The target is a 3-hydroxyacyl-CoA dehydrogenase NAD-binding domain-containing protein from Actinomycetes.

Target sequence, possibly a single domain of the protein: MKVSVIGCGYLGAVHAAAMASLGHEVVGVDVDEAKISALREGRPPFFEPGLADLLLEAQDKGSLDFTTDIADAADARVHFVCVG

Starting minibinder sequence: MIKLSPRVKVIEREDKIIVHLKEFDENGKITAIMNIIKPKEKDRHKVLQYIFKDDGKYTETEFDFSGDDVKITAKEYDIEELSEEKILEEAENF

The two are predicted to dock like this:
């Protein structure tokens, strides 16, 4: 199903990658344009083994999309709020 | 120095995989815990989310993806009721 992850810090990015690998269509939303650009390029701002490859694979399959526009998540059935 | 990653832990059991995640604020204070629980031989999974609040309480939300829809249930508890044993037990009971 389509799900969103609101807040793409460490928790949000790993969560988004995990949900995409489980077969969900995932939209990750963050206001930080530099973070979204980095995540789109498979360069998370933190080190976690294998995460970069998961991010790139899921985006390449169309299972995961990162955006700064919360409107892109409006039709998601579940919204995971991962902001502190 | 050994580099530690305290924010993500993958726990493999005989029958399931548990991805354990922690979130921290700018000051290093824990603000959330999340367990993603995937049985190895079943096409289902569950997410348990624990959101810490400033008033000494936390919200536990269960997202159950065992069917075509998601079943969501949420309850609020006092932080004193939370322990690592409770969190692990809830993940293991799926």
């Amino acid at each position: 199903m389509k799900v969103s992850v609101i807040g793409c810090g460490y928790l949000g990015a790993v969560h988004a990658a995990a949900m995409a690998s489980l077969g969900h269509e995932v939209v990750g939303v963050d206001v930080d344009e530099a973070k979204i650009s980095a995540l789109r390029e498979g360069r998370p701002p933190f080190f976690e083994p294998g995460l970069a490859d998961l991010l790139l694979e899921a985006q390449d399959k169309g299972s995961l999309d990162f955006t700064t526009d919360i409107a892109d998540a409006a039709d998601a059935r579940v919204h995971f709020v991962c902001v502190g | 120095m050994i580099k530690l990653s305290p924010r993500v832990k993958v726990i493999e059991r005989e029958d399931k995989i548990i991805v354990h995640l922690k979130e921290f604020d700018e000051n290093g204070k824990i603000t959330a815990i999340m367990n993603i629980i995937k049985p190895k031989e079943k096409d289902r999974h569950k997410v348990l989310q624990y959101i810490f609040k400033d008033d000494g309480k936390y919200t536990e939300t269960e997202f159950d993806f065992s069917g075509d829809d998601v079943k969501i249930t949420a309850k609020e508890y006092d932080i004193e009721e939370l322990s690592e044993e409770k969190i692990l037990e809830e993940a293991e009971n799926f």

All structures and binding outcomes described here are computational predictions, and none comes from an experiment.

The first design changes the binder's K to E at position 22 and I to L at position 36. Relative to the starting design, these mutations are predicted to leave the association with the target about the same. In the original strands, K22 only grazes the target's L11, while I36 rests against the target's H15. The variant cannot be placed on the target with confidence, so its contacts are unknown and the tie says little about either position. The starting design is kept.

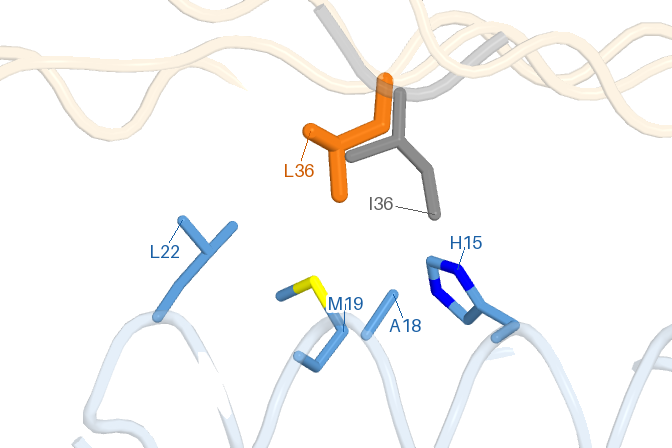
I to L at binder position 36, with the old side chain in gray, the new one in orange and the target's H15, A18, M19 and L22 in blue. Here and below, any dashes link polar atoms that lie close in one sampled model; only those that persist from model to model count as bonds in the text.

The next design makes three binder mutations: K to P at position 3, V to K at position 8 and E to D at position 23. Their expected effect is that binding gets much stronger. In the first strand, V8 lies against the target's V14, whereas K8 reaches the target's loop residue E48 and forms a salt bridge. P3, in a loop, meets the target's F47, where K3 had no lasting partner. The shorter D23 still touches the target's L11 but gives up the hydrogen bond to its backbone, and the binder's L21 loses contact with the target's H15. The new charge pair is a plausible source of the gain, though no mutation is tested separately. All three are carried forward.

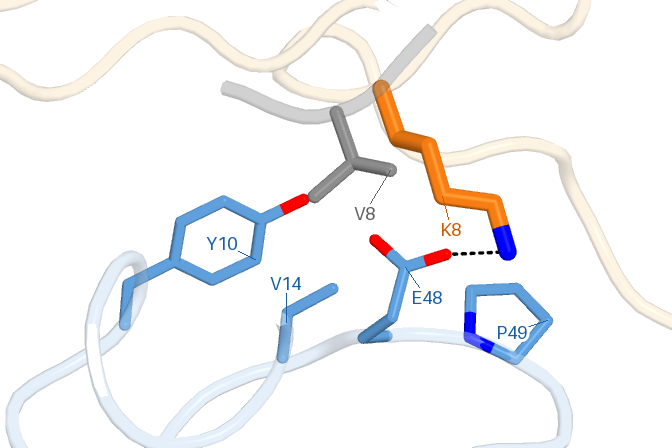
V to K at binder position 8, shown with the target's Y10, V14, E48 and P49.

In the variant with R to V at position 7 and F to R at position 65, the modelled interaction with the target is greatly weakened. In the best design so far, the binder's loop residue R7 leans on the target's Y10, and F65, in the fifth strand, sits among the target's M1, M19, H24 and F80. No reliable arrangement emerges for the variant. A charged arginine would plausibly suit that largely nonpolar site poorly, but the shortening of residue 7 may also contribute. Neither mutation is kept.

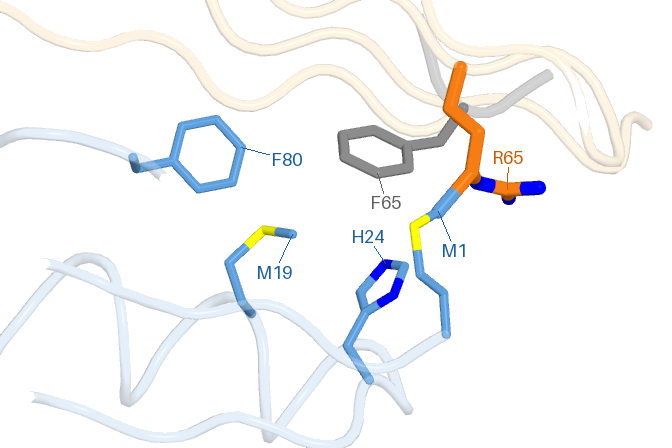
F to R at binder position 65, shown with the target's M1, M19, H24 and F80.

Relative to the best design so far, I to L at position 36 together with F to L at position 63 weakens the predicted association. The binder's residue 36 trades the target's H15 for L22, farther along the same helix. In the fifth strand, F63 covers the target's V78 and F80, but L63 reaches only F80. The binder's P3 also leaves the target's F47. Both mutations preserve hydrophobicity, which suggests that shape and reach matter here, although their effects cannot be separated. Both are discarded.

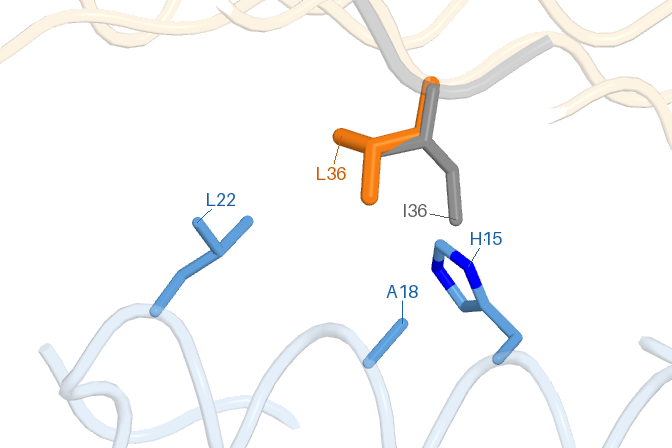
I to L at binder position 36, shown with the target's H15, A18 and L22.

The expected effect of L to S at position 4, R to Y at position 7 and K to A at position 8 is that binding gets weaker. The binder's Y7 touches the target's F46 as well as Y10, but A8 cannot form the salt bridge to E48 and merely brushes Y10. S4 loses the faint contact that L4 makes with the target's F47. Elsewhere, the binder's L21 regains the target's H15, while P3 leaves F47 and the binder's Q49 loses a hydrogen bond to the backbone of the target's V81. The added nonpolar contacts apparently fail to repay these losses, and the design is set aside.

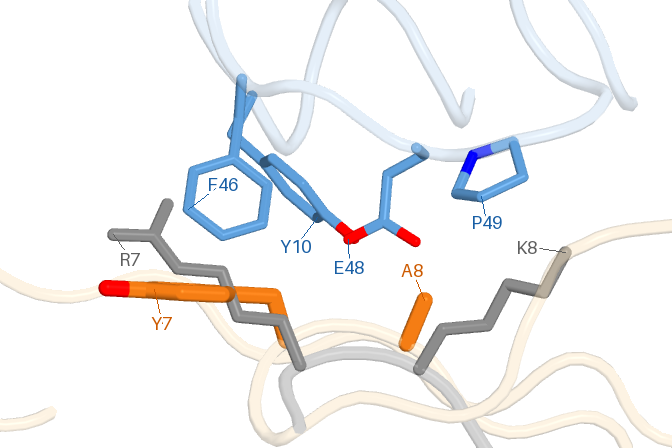
K to A at binder position 8 and R to Y at position 7, shown with the target's Y10, F46, E48 and P49.

In the variant with only Q to M at position 49, the predicted interaction is weakened. From the binder's fourth strand, the amide of Q49 hydrogen-bonds to the backbone of V81 in a target strand. Methionine is similar in length but lacks the amide, and it only skims V81. The binder's I36 also loses the target's H15. The inference is that this site rewards a polar partner for the backbone, so glutamine stays.

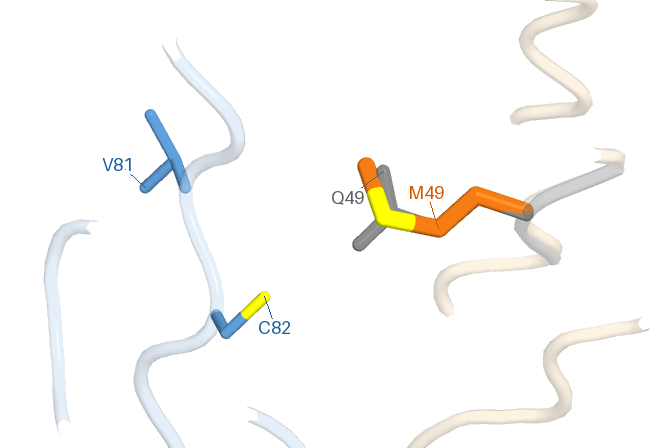
Q to M at binder position 49, shown with the target's V81 and C82.

Relative to the best design so far, P to V at position 3 with R to V at position 7 greatly weakens the computed association. The binder's P3 and R7 touch the target's F47 and Y10 respectively, and neither valine finds a lasting partner. The neighboring P6 moves against Y10 instead, evidently without making up the difference. Valine may be too short to replace arginine along the tyrosine ring, and removing a proline may loosen the loop. Neither mutation is retained.

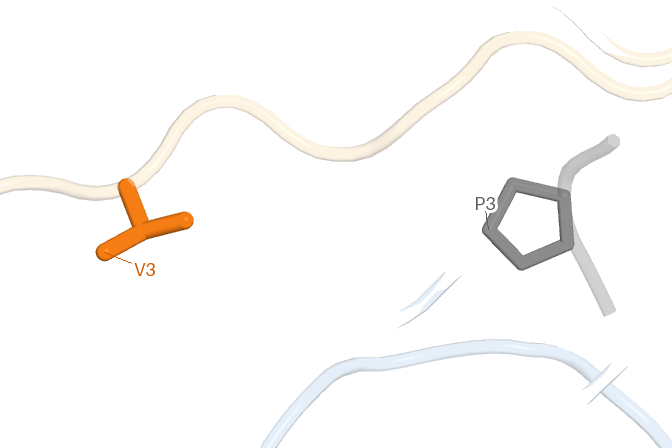
P to V at binder position 3, with the old binder laid onto the new pose and no target residue near enough to be drawn.

The predicted effect of L to K at position 21 and F to S at position 63 is that binding gets much weaker. L21, in the binder's second strand, normally lies against the target's helical L11 and V14, while F63 covers V78 and F80. The variant's position on the target is uncertain, so the explanation rests on chemistry: a charge confronts one nonpolar patch, and a small polar side chain would leave the other uncovered. Either could be costly, and both are dropped.

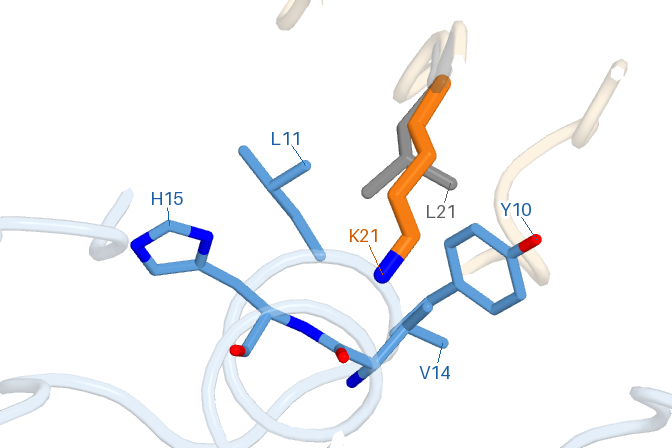
L to K at binder position 21, with the variant laid onto the earlier design's pose beside the target's Y10, L11, V14 and H15.

In the variant with L to I at position 4, K to I at position 8 and F to M at position 65, the modelled interaction is much weaker. Again, no dependable pose is found. The binder's L4 has only a marginal contact with the target's F47 to lose. Isoleucine at position 8, however, cannot pair with the target's E48, and flexible methionine may fill the site around the target's M19 and F80 less well than a rigid ring. The blame cannot be apportioned, and none of these mutations is kept.

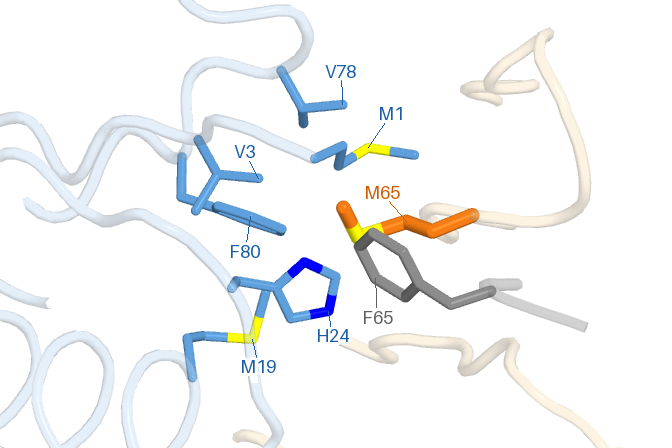
F to M at binder position 65, shown with the target's M1, V3, M19, H24, V78 and F80.

Relative to the best design so far, V to T at position 47 leaves the predicted association essentially unchanged. The binder's V47, in the fourth strand, touches the target's H15 and F80. Threonine has nearly the same shape, stays against H15 and adds a hydrogen bond to it, but loses F80. The binder's H45 gains the target's M19, while P3 loses the target's F47. The polar gain and the nonpolar loss may roughly cancel, and valine remains.

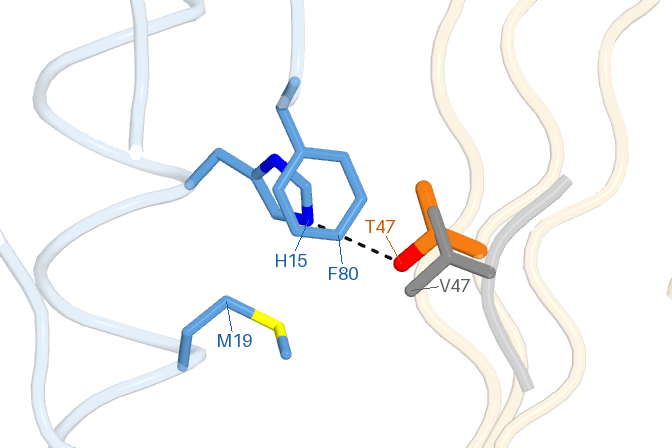
V to T at binder position 47, shown with the target's H15, M19 and F80.

The expected effect of L to V at position 21 alone is that binding gets weaker. The binder's leucine spans the target's L11 and V14, whereas the shorter valine touches Y10 and L11. Farther away, the binder's I36 loses the target's H15, and Q49 loses its hydrogen bond to the target's V81. These distant losses suggest that the length of leucine helps seat the binder's sheet against the helix. Leucine is retained.

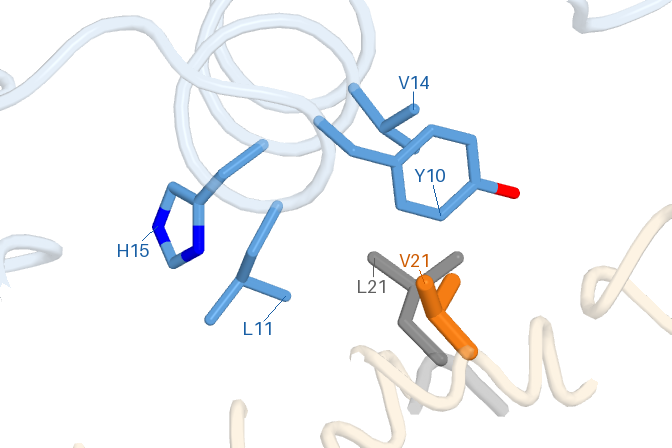
L to V at binder position 21, shown with the target's Y10, L11, V14 and H15.

In the variant with M to I at position 34, the predicted interaction is strengthened. Both side chains, on the binder's third strand, lie against the target's L11 and H15, and the only change in contacts is that the binder's P3 leaves the target's F47. The contacts therefore do not explain the gain, though they suggest that the P3 contact is dispensable. Isoleucine is less flexible than methionine and favors strands, so it may present the same nonpolar surface at a lower cost in ordering. This becomes the best design so far.

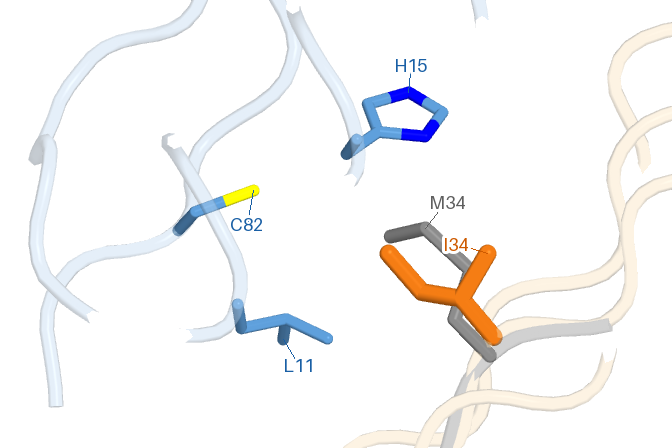
M to I at binder position 34, shown with the target's L11, H15 and C82.

Relative to that design, E to K at position 41 with F to Y at position 63 strengthens the computed association. The binder's residue 41 sits in a loop and has no persistent target partner with either charge. Y63 covers the target's V78 and F80 just as phenylalanine does, with no hydrogen bond evident for its hydroxyl. The contacts leave the improvement unexplained, and it could come from either mutation. Both are carried forward.

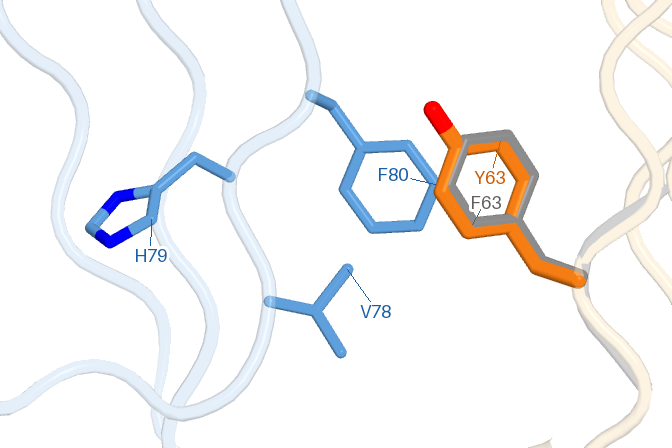
F to Y at binder position 63, shown with the target's V78, H79 and F80.

The predicted effect of R to Y at position 7, V to L at position 19 and E to T at position 90 is that binding gets weaker. The binder's Y7 only grazes the target's Y10, against which arginine rests firmly. L19, in the binder's second strand, gains a faint touch on the target's A18, and helical residue 90 has no regular target contact before or after. The poorer fit at Y10 is the most visible candidate for the loss, but it is not isolated. The design is set aside.

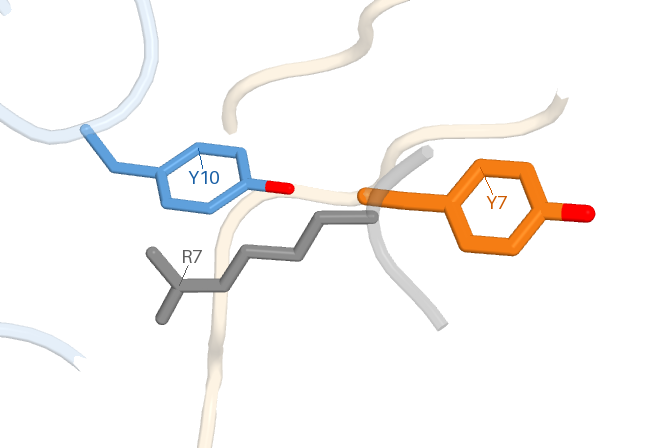
R to Y at binder position 7, shown with the target's Y10.

In the variant pairing R to Y at position 7 with I to L at position 79, the modelled interaction is greatly weakened. Once more, the binder's Y7 makes only glancing contact with the target's Y10. The binder's loop residue 79 does not engage the target in either form, so the contacts do not explain why this loss exceeds the previous one. Neither mutation is adopted.

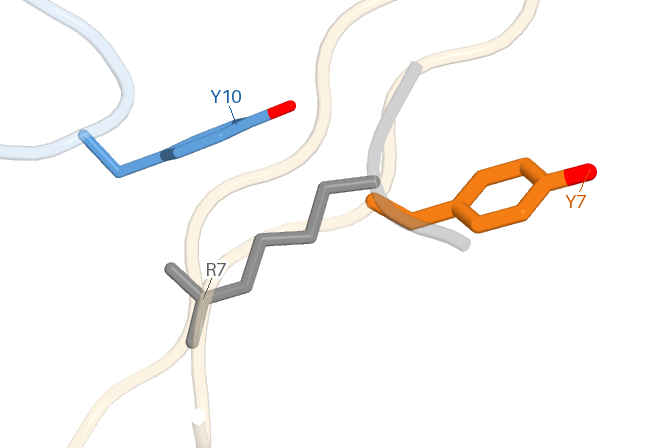
R to Y at binder position 7, shown beside Y10 of the target.

Relative to the best design so far, S to G at position 5, R to Y at position 7 and Q to M at position 49 greatly weaken the predicted association. Glycine removes the hydrogen bond from the binder's S5 to the target's E48. Y7 hardly meets the target's Y10, although the binder's P6 moves against it. M49 exchanges the backbone hydrogen bond for light contacts with the target's F80, V81 and C82. That mutation is already unfavorable alone in an earlier design, and the loop changes plausibly add to the cost. All three are discarded.

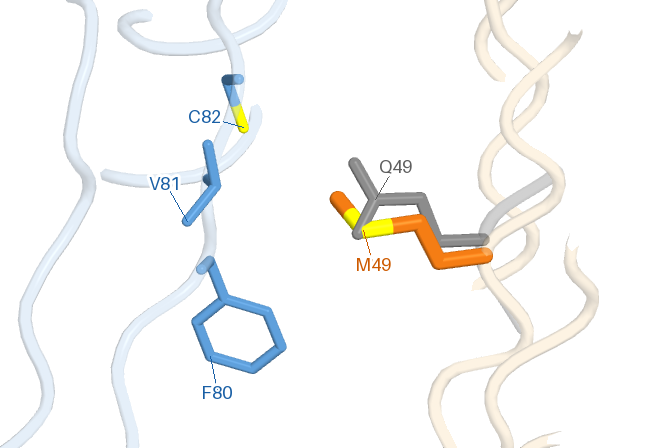
Q to M at binder position 49, shown with the target's F80, V81 and C82.

The expected effect of Y to K at position 63 is that binding gets much weaker. The binder's lysine still lies against the target's V78 and F80, so the identity of its partners does not account for the loss. A narrow, flexible chain probably covers this nonpolar surface less well than a ring, and it brings a charge with no salt bridge to offset it. Tyrosine stays.

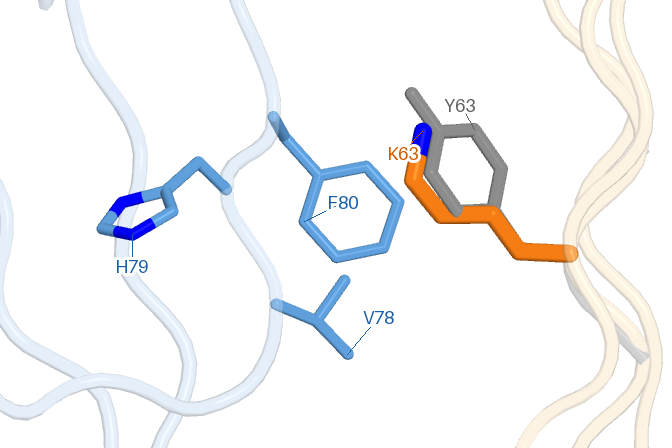
Y to K at binder position 63, shown with the target's V78, H79 and F80.

The best design overall thus carries P3, K8, D23, I34, K41 and Y63. Its complex is modelled with confidence, and it is predicted to bind far more strongly than the starting design.

Final sequence: MIPLSPRKKVIEREDKIIVHLKDFDENGKITAIINIIKPKKKDRHKVLQYIFKDDGKYTETEYDFSGDDVKITAKEYDIEELSEEKILEEAENF

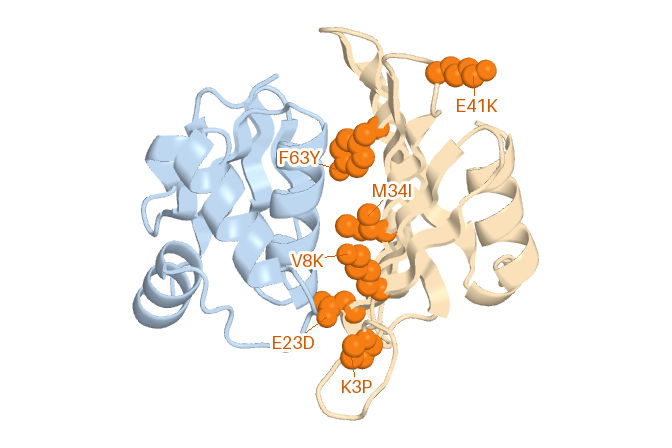
The whole final complex, with the target in pale blue, the binder in pale orange and the side chains that differ from the start as orange spheres.

The predictions favor a binder that lays a nonpolar sheet across the target's helix and adjoining strand. Against the target's L11, V14 and H15, they prefer leucine to valine at binder position 21 and isoleucine to methionine at 34, with I36 alongside. Binder position 47, facing the target's H15 and F80, accepts valine or threonine. The target's V78 and F80 are best served by an aromatic ring at binder position 63. The site formed by the target's M1, M19, H24 and F80 appears to suit phenylalanine at 65, although that residue is only replaced alongside other mutations.

Around this core, the predictions favor specific polar partners, most clearly the binder's Q49 for the backbone of the target's V81. Combined mutations also support K8 and S5 for the target's E48, and R7 against its Y10. The binder's K38 and H45 near the target's L22, D68 and D69 at its R77, and V70 against its M1 and V78 complete the modelled interface, but their alternatives are untested. The changes to avoid, on these predictions, are placing charges on the nonpolar patches, shortening the side chains that cover them, and giving up the salt bridge at E48 or the backbone hydrogen bond at V81 for a loose hydrophobic contact.